Q: A lone tyrosine sits among the many charged side chains at the binding site of this target, a bacterial four helix bundle protein.

The target sequence is: MVWQKAHQFVLLVYRLTKMFPREEIYGLTVQFRRAAVSVAANIAEGFRKRGRADKLRFLNISQGSAEECRYYLILAKDLGYQTDPMAVALLDEVGRLLVAYAKGIARSTA

The starting minibinder, 88 residues long, is: MRLPSQVFLEIVLLLKQLTHAVDNAGDVSPEYVDDVVDEIRDLTREYASISDDPGFVELLFERAEFLKELYEENAREAAEEAASGGGQ

How do they meet?

A: Binder helices 1 and 3 lie against the target's helices. All structures and binding effects described here are predictions, not measurements. Each mutant is compared with the template, meaning the best design so far.

Q: What does F56Y/R63I do in binder helix 3?

A: It is predicted to weaken binding. In the template, F56 rests against target R70 and D92, while R63 forms a salt bridge with target E67 and a hydrogen bond to the backbone of target N60. The mutant has no reliable placement on the target, and the two swaps' effects cannot be separated.

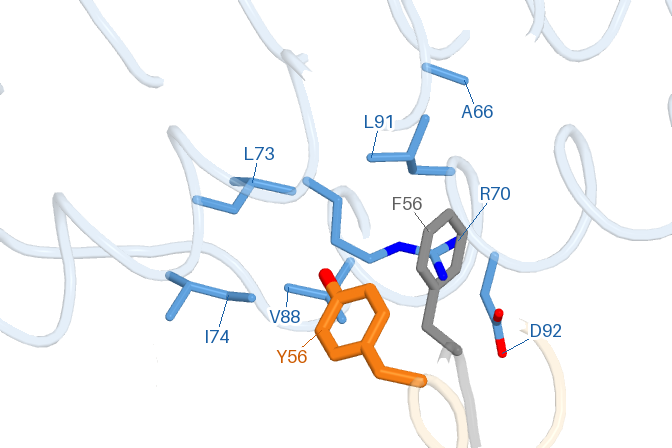
F56Y beside target R70, L91 and D92, with the old side chain gray, the new one orange and target residues blue. In every panel, a dashed line is a polar contact in that particular model; the text counts only contacts that most of the models share.

Q: What about V12N/R63V?

A: That comes out far behind in the prediction. Binder V12, on helix 1, and R63 both touch target E67, and the mutant's binding position is uncertain. Valine cannot replace arginine's charge or reach, though the asparagine may also contribute.

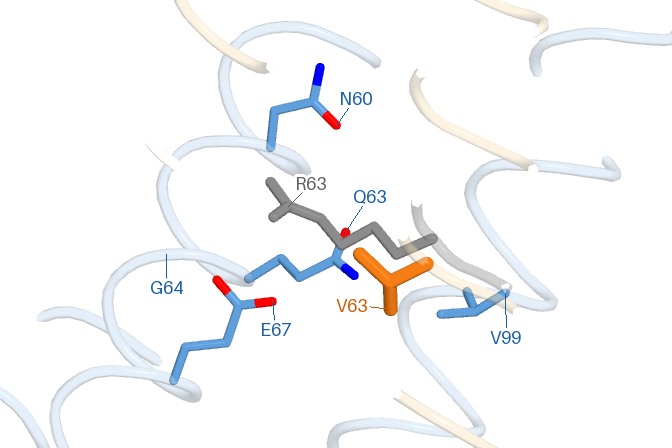
R63V with target N60, Q63, E67 and V99.

Q: And L15Y, on helix 1?

A: It is predicted to be harmful. Binder L15 only grazes target E67, and the mutant cannot be placed with confidence. A bulky ring may fit poorly here, but so slight a contact explains little.

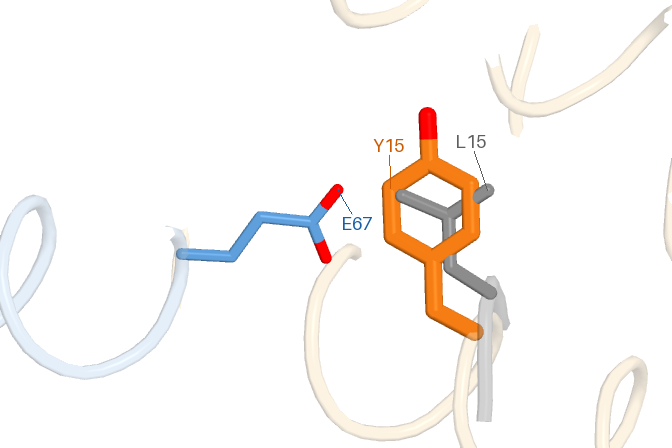
L15Y beside target E67.

Q: How does D53I, in a binder loop, fare?

A: It is predicted to be deleterious. Binder D53 pairs with target R70 while lying near the like charge of target D92. Isoleucine removes both attraction and repulsion, and no dependable complex emerges, suggesting that the salt bridge matters more.

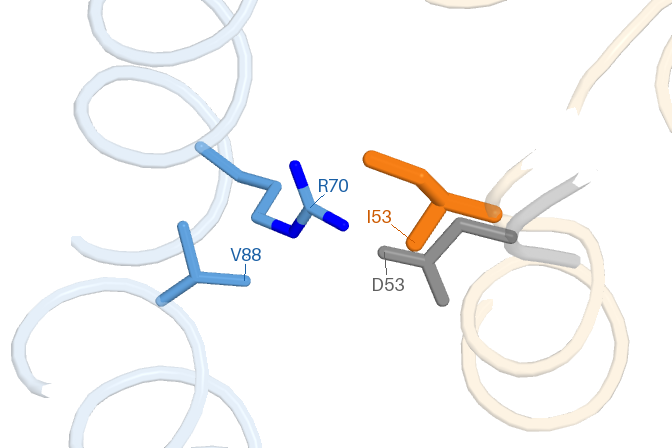
D53I laid onto the earlier design's pose, with target R70 and V88.

Q: What happens with V12K?

A: It is predicted to be neutral, so the template stays. The lysine keeps valine's contact with target E67 and reaches E68. Binder S5 also meets target Y71, and binder T19 and R63 gain hydrogen bonds to target N60, yet these additions bring no clear advantage.

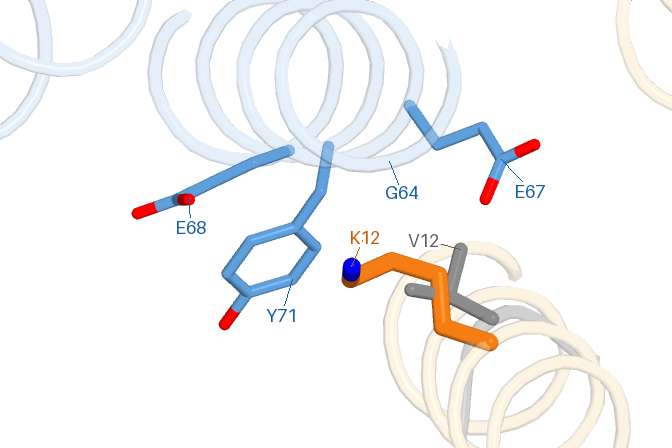
V12K with target G64, E67, E68 and Y71.

Q: And S5I, early in helix 1?

A: This mutant comes out behind in the prediction. The serine hydrogen bonds to target D78, which an isoleucine side chain cannot do. That loss is a plausible cause, although the mutant's placement is unresolved.

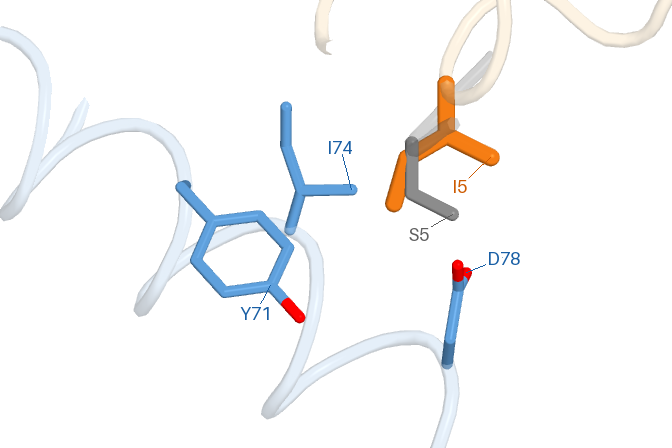
S5I with target Y71, I74 and D78.

Q: What does R63Q do by itself?

A: It is predicted to weaken binding greatly. Glutamine can hydrogen bond, but it is shorter than arginine and cannot form the salt bridge to target E67. No trustworthy bound arrangement appears, so polarity alone seems insufficient.

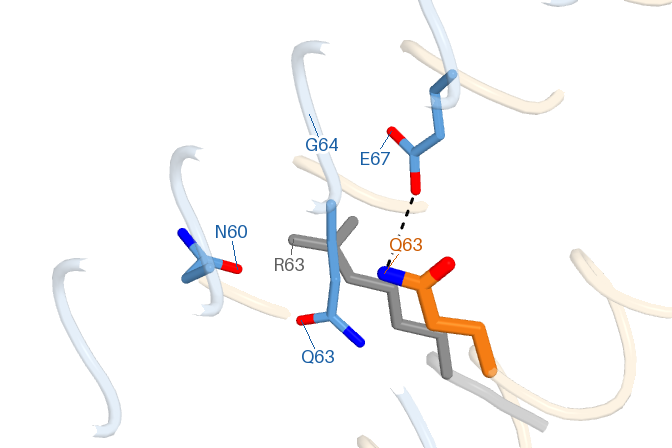
Binder R63Q with target N60, Q63, G64 and E67.

Q: How about F56W?

A: It is predicted to be strongly beneficial, and this mutant becomes the template. Phenylalanine touches target R70 and D92. Tryptophan keeps both, adds target A66, E67, L91 and G95, and hydrogen bonds to D92. Its larger ring probably fills the space better while offering an NH to the carboxylate. Elsewhere, binder S5 settles against target Y71, I74 and L75.

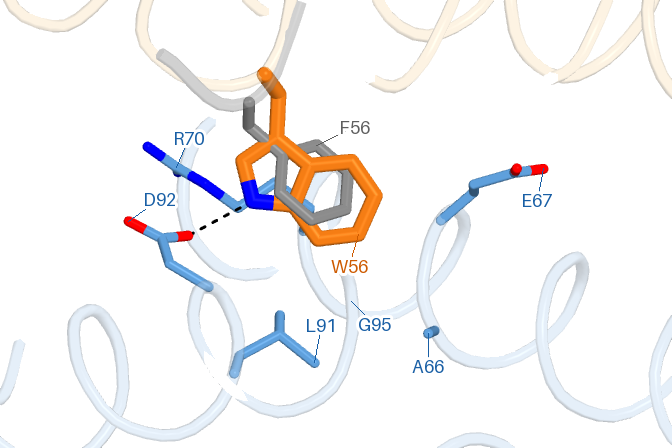
F56W with target A66, E67, R70, L91, D92 and G95.

Q: What follows from L67S, on helix 3?

A: It is predicted to be very harmful. Binder L67 only brushes target N60, serine makes no lasting contact, and binder W56 loses target G95. Such small changes hardly explain the effect. Perhaps leucine supports the binder's own fold.

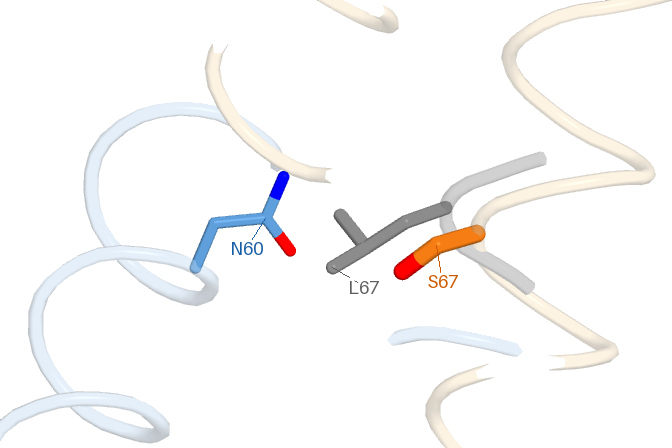
L67S beside target N60.

Q: And D23N, on helix 1?

A: It is predicted to be harmless, and the template is unchanged. Neither side chain keeps steady contact with the target, which may be why removing the charge matters little.

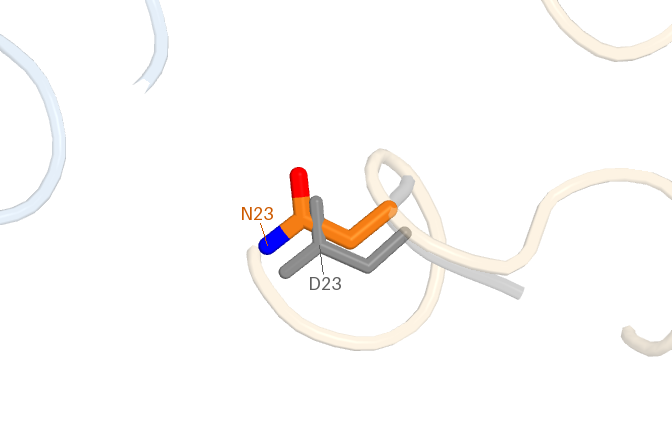
D23N, with no target residue close enough to draw.

Q: What does R63Y give?

A: It comes out far behind in the prediction. Tyrosine hydrogen bonds to target N60 and lies against target Q63, E67 and V99, but the salt bridge is gone. Binder W56 also loses its contacts with target A66 and E67 and its hydrogen bond to D92. Every replacement tried for R63 lacks its positive charge, a likely common cause.

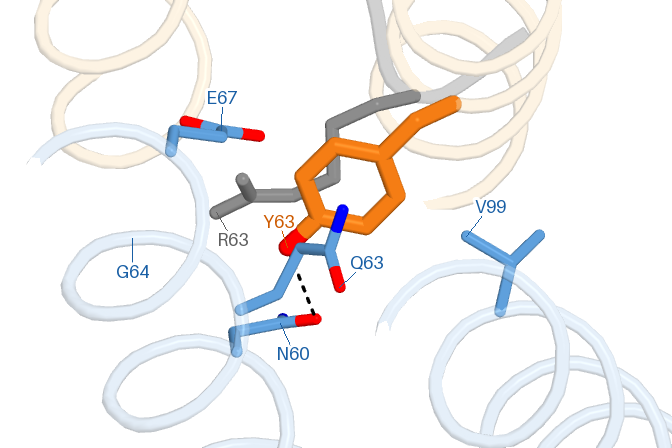
R63Y with target N60, Q63, E67 and V99.

Q: What about P4W, near the beginning of helix 1?

A: It is predicted to be severely deleterious. Proline lightly touches target I74 and D78. Tryptophan leans on I74, but neighbouring binder S5 loses its contacts with target Y71 and L75 and its backbone hydrogen bond to D78. The big ring may dislodge this end of the helix.

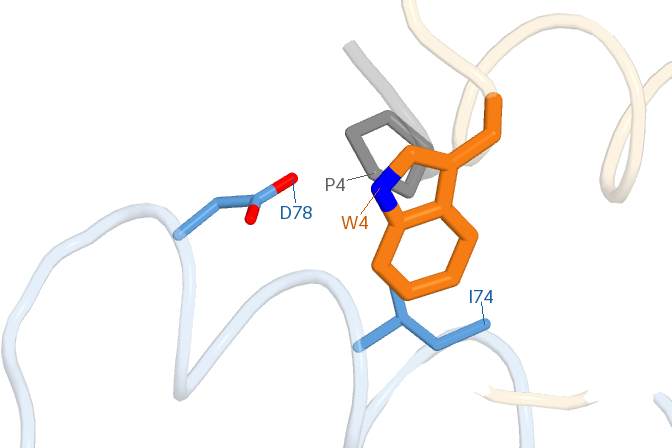
P4W with target I74 and D78.

Q: And E62W, on helix 3?

A: It is predicted to strengthen binding and joins F56W in the template. Glutamate forms a salt bridge with target K103, whereas tryptophan lies against both K103 and V99. Covering the valine and the lysine's hydrocarbon stem apparently outweighs the lost charge pair. This holds even though binder W56 loses packing with target D92 and G95, and binder L60 with target E67.

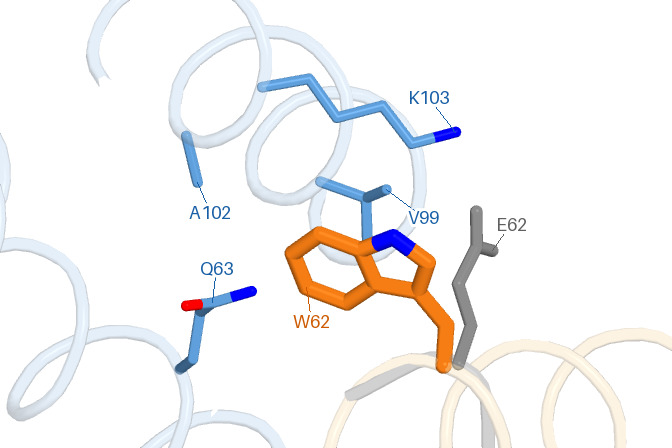
E62W with target Q63, V99, A102 and K103.

Q: How does D23N behave on this template?

A: It comes out level in the prediction and is not kept. Binder D23 now skims target R57, while asparagine has no persistent partner. That faint contact seems dispensable.

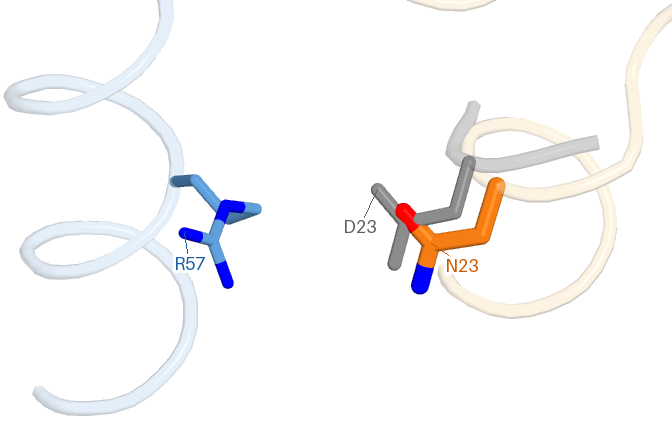
D23N beside target R57.

Q: What is the effect of W62F?

A: It is predicted to weaken binding. Phenylalanine retains target V99 but loses K103, suggesting that the larger ring is needed to span both. Binder D52 gains a salt bridge to target K77, and binder W56 regains packing with target D92 and G95, without making up the difference.

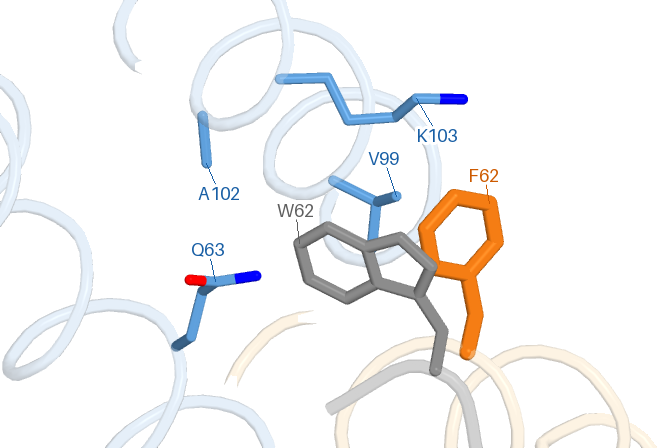
W62F with target Q63, V99, A102 and K103.

Q: And L9V, on helix 1?

A: It is predicted to be highly deleterious. Leucine sits against target Y71, and the valine mutant has no convincing docked position. Valine branches close to the backbone, which may disturb the helix or its fit here.

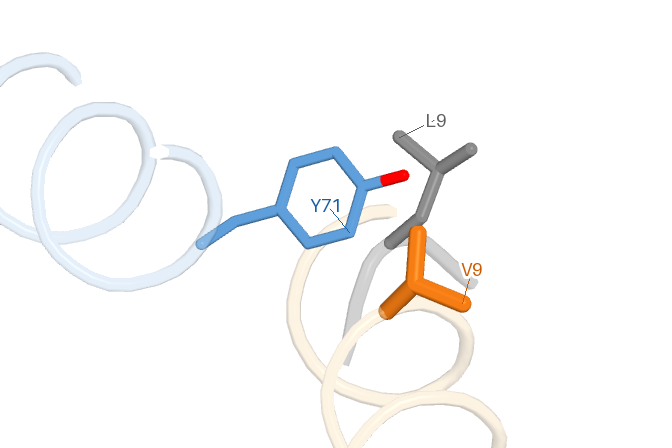
L9V beside target Y71.

Q: What does T19V/G55V do?

A: The pair is predicted to be helpful, and both swaps enter the template. Neither original residue steadily contacts the target. Now binder V19, on helix 1, just reaches target N60, while binder V55, on helix 3, nestles against target D92 and R96. Binder L3 loses its contact with target D78. The added packing may help, but neither swap is tested alone, so neither can take the credit.

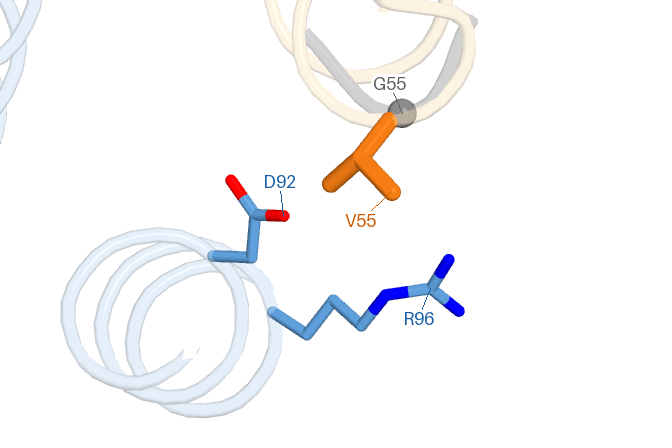
G55V with target D92 and R96.

Q: How about E73D, on helix 3?

A: It is predicted to be neutral, and the template keeps E73. The shorter aspartate loses the salt bridge to target R52. Binder K16 and F66 also lose packing with target E68 and A106, respectively, while binder R63 gains a hydrogen bond to target N60. This outlying charge pair may contribute little.

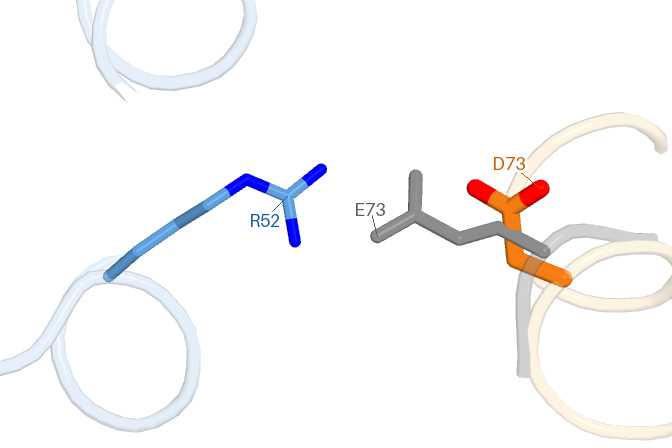
E73D beside target R52.

Q: And L9A?

A: It is predicted to be harmless, though the template retains leucine. Alanine still touches target Y71. Lost bulk is therefore an unlikely explanation for L9V. Valine's branched shape fits both results better, although the two swaps are made on different templates.

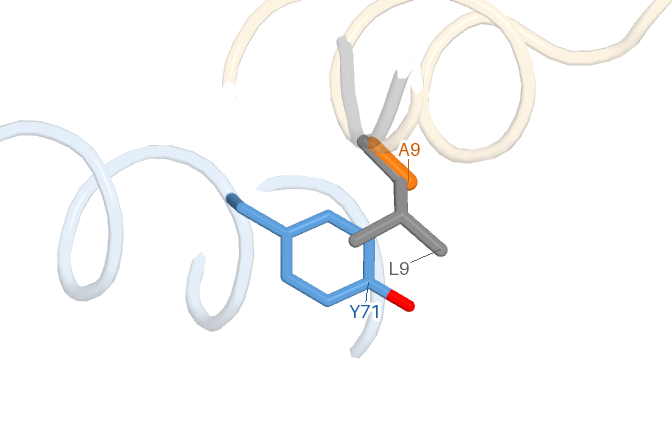
L9A beside target Y71.

Q: Which design is best overall?

A: The template carrying T19V/G55V/F56W/E62W, which comes out far ahead of the start in the prediction and has a confidently modelled interface.

Its sequence is: MRLPSQVFLEIVLLLKQLVHAVDNAGDVSPEYVDDVVDEIRDLTREYASISDDPVWVELLFWRAEFLKELYEENAREAAEEAASGGGQ

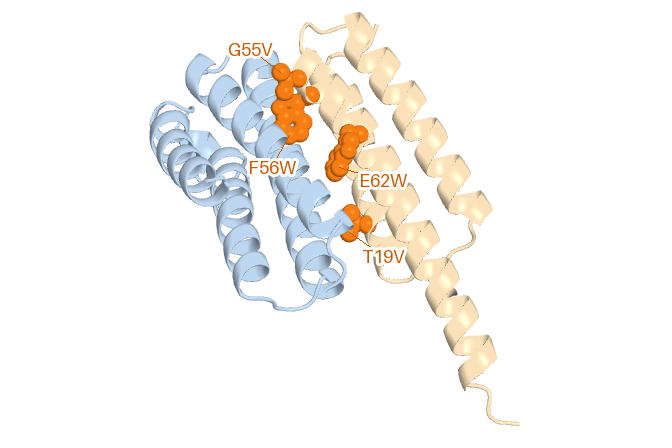
The whole final complex, with the target pale blue, the binder pale orange and side chains that differ from the start as orange spheres.

Q: What does this target want from a binder?

A: On binder helix 3, the predictions favor two tryptophans and an arginine. W56 fits among target A66, E67, R70 and L91 and hydrogen bonds to D92. W62 covers target V99, A102 and K103, and R63 links target E67 with the backbone of N60. They also favor a small hydrogen bonding residue at binder position 5, facing target D78, and an acidic one at 53, facing target R70. Valines at binder positions 19 and 55 are favored as a pair, and leucine at 67 seems worth keeping.

Binder positions 23 and 73 tolerate conservative swaps, 12 accepts lysine, and 9 accepts alanine. The predictions argue against uncharged replacements at 63, phenylalanine in place of either tryptophan, bulky aromatics at 4 or 15, isoleucine at 5 or 53, valine at 9 and serine at 67.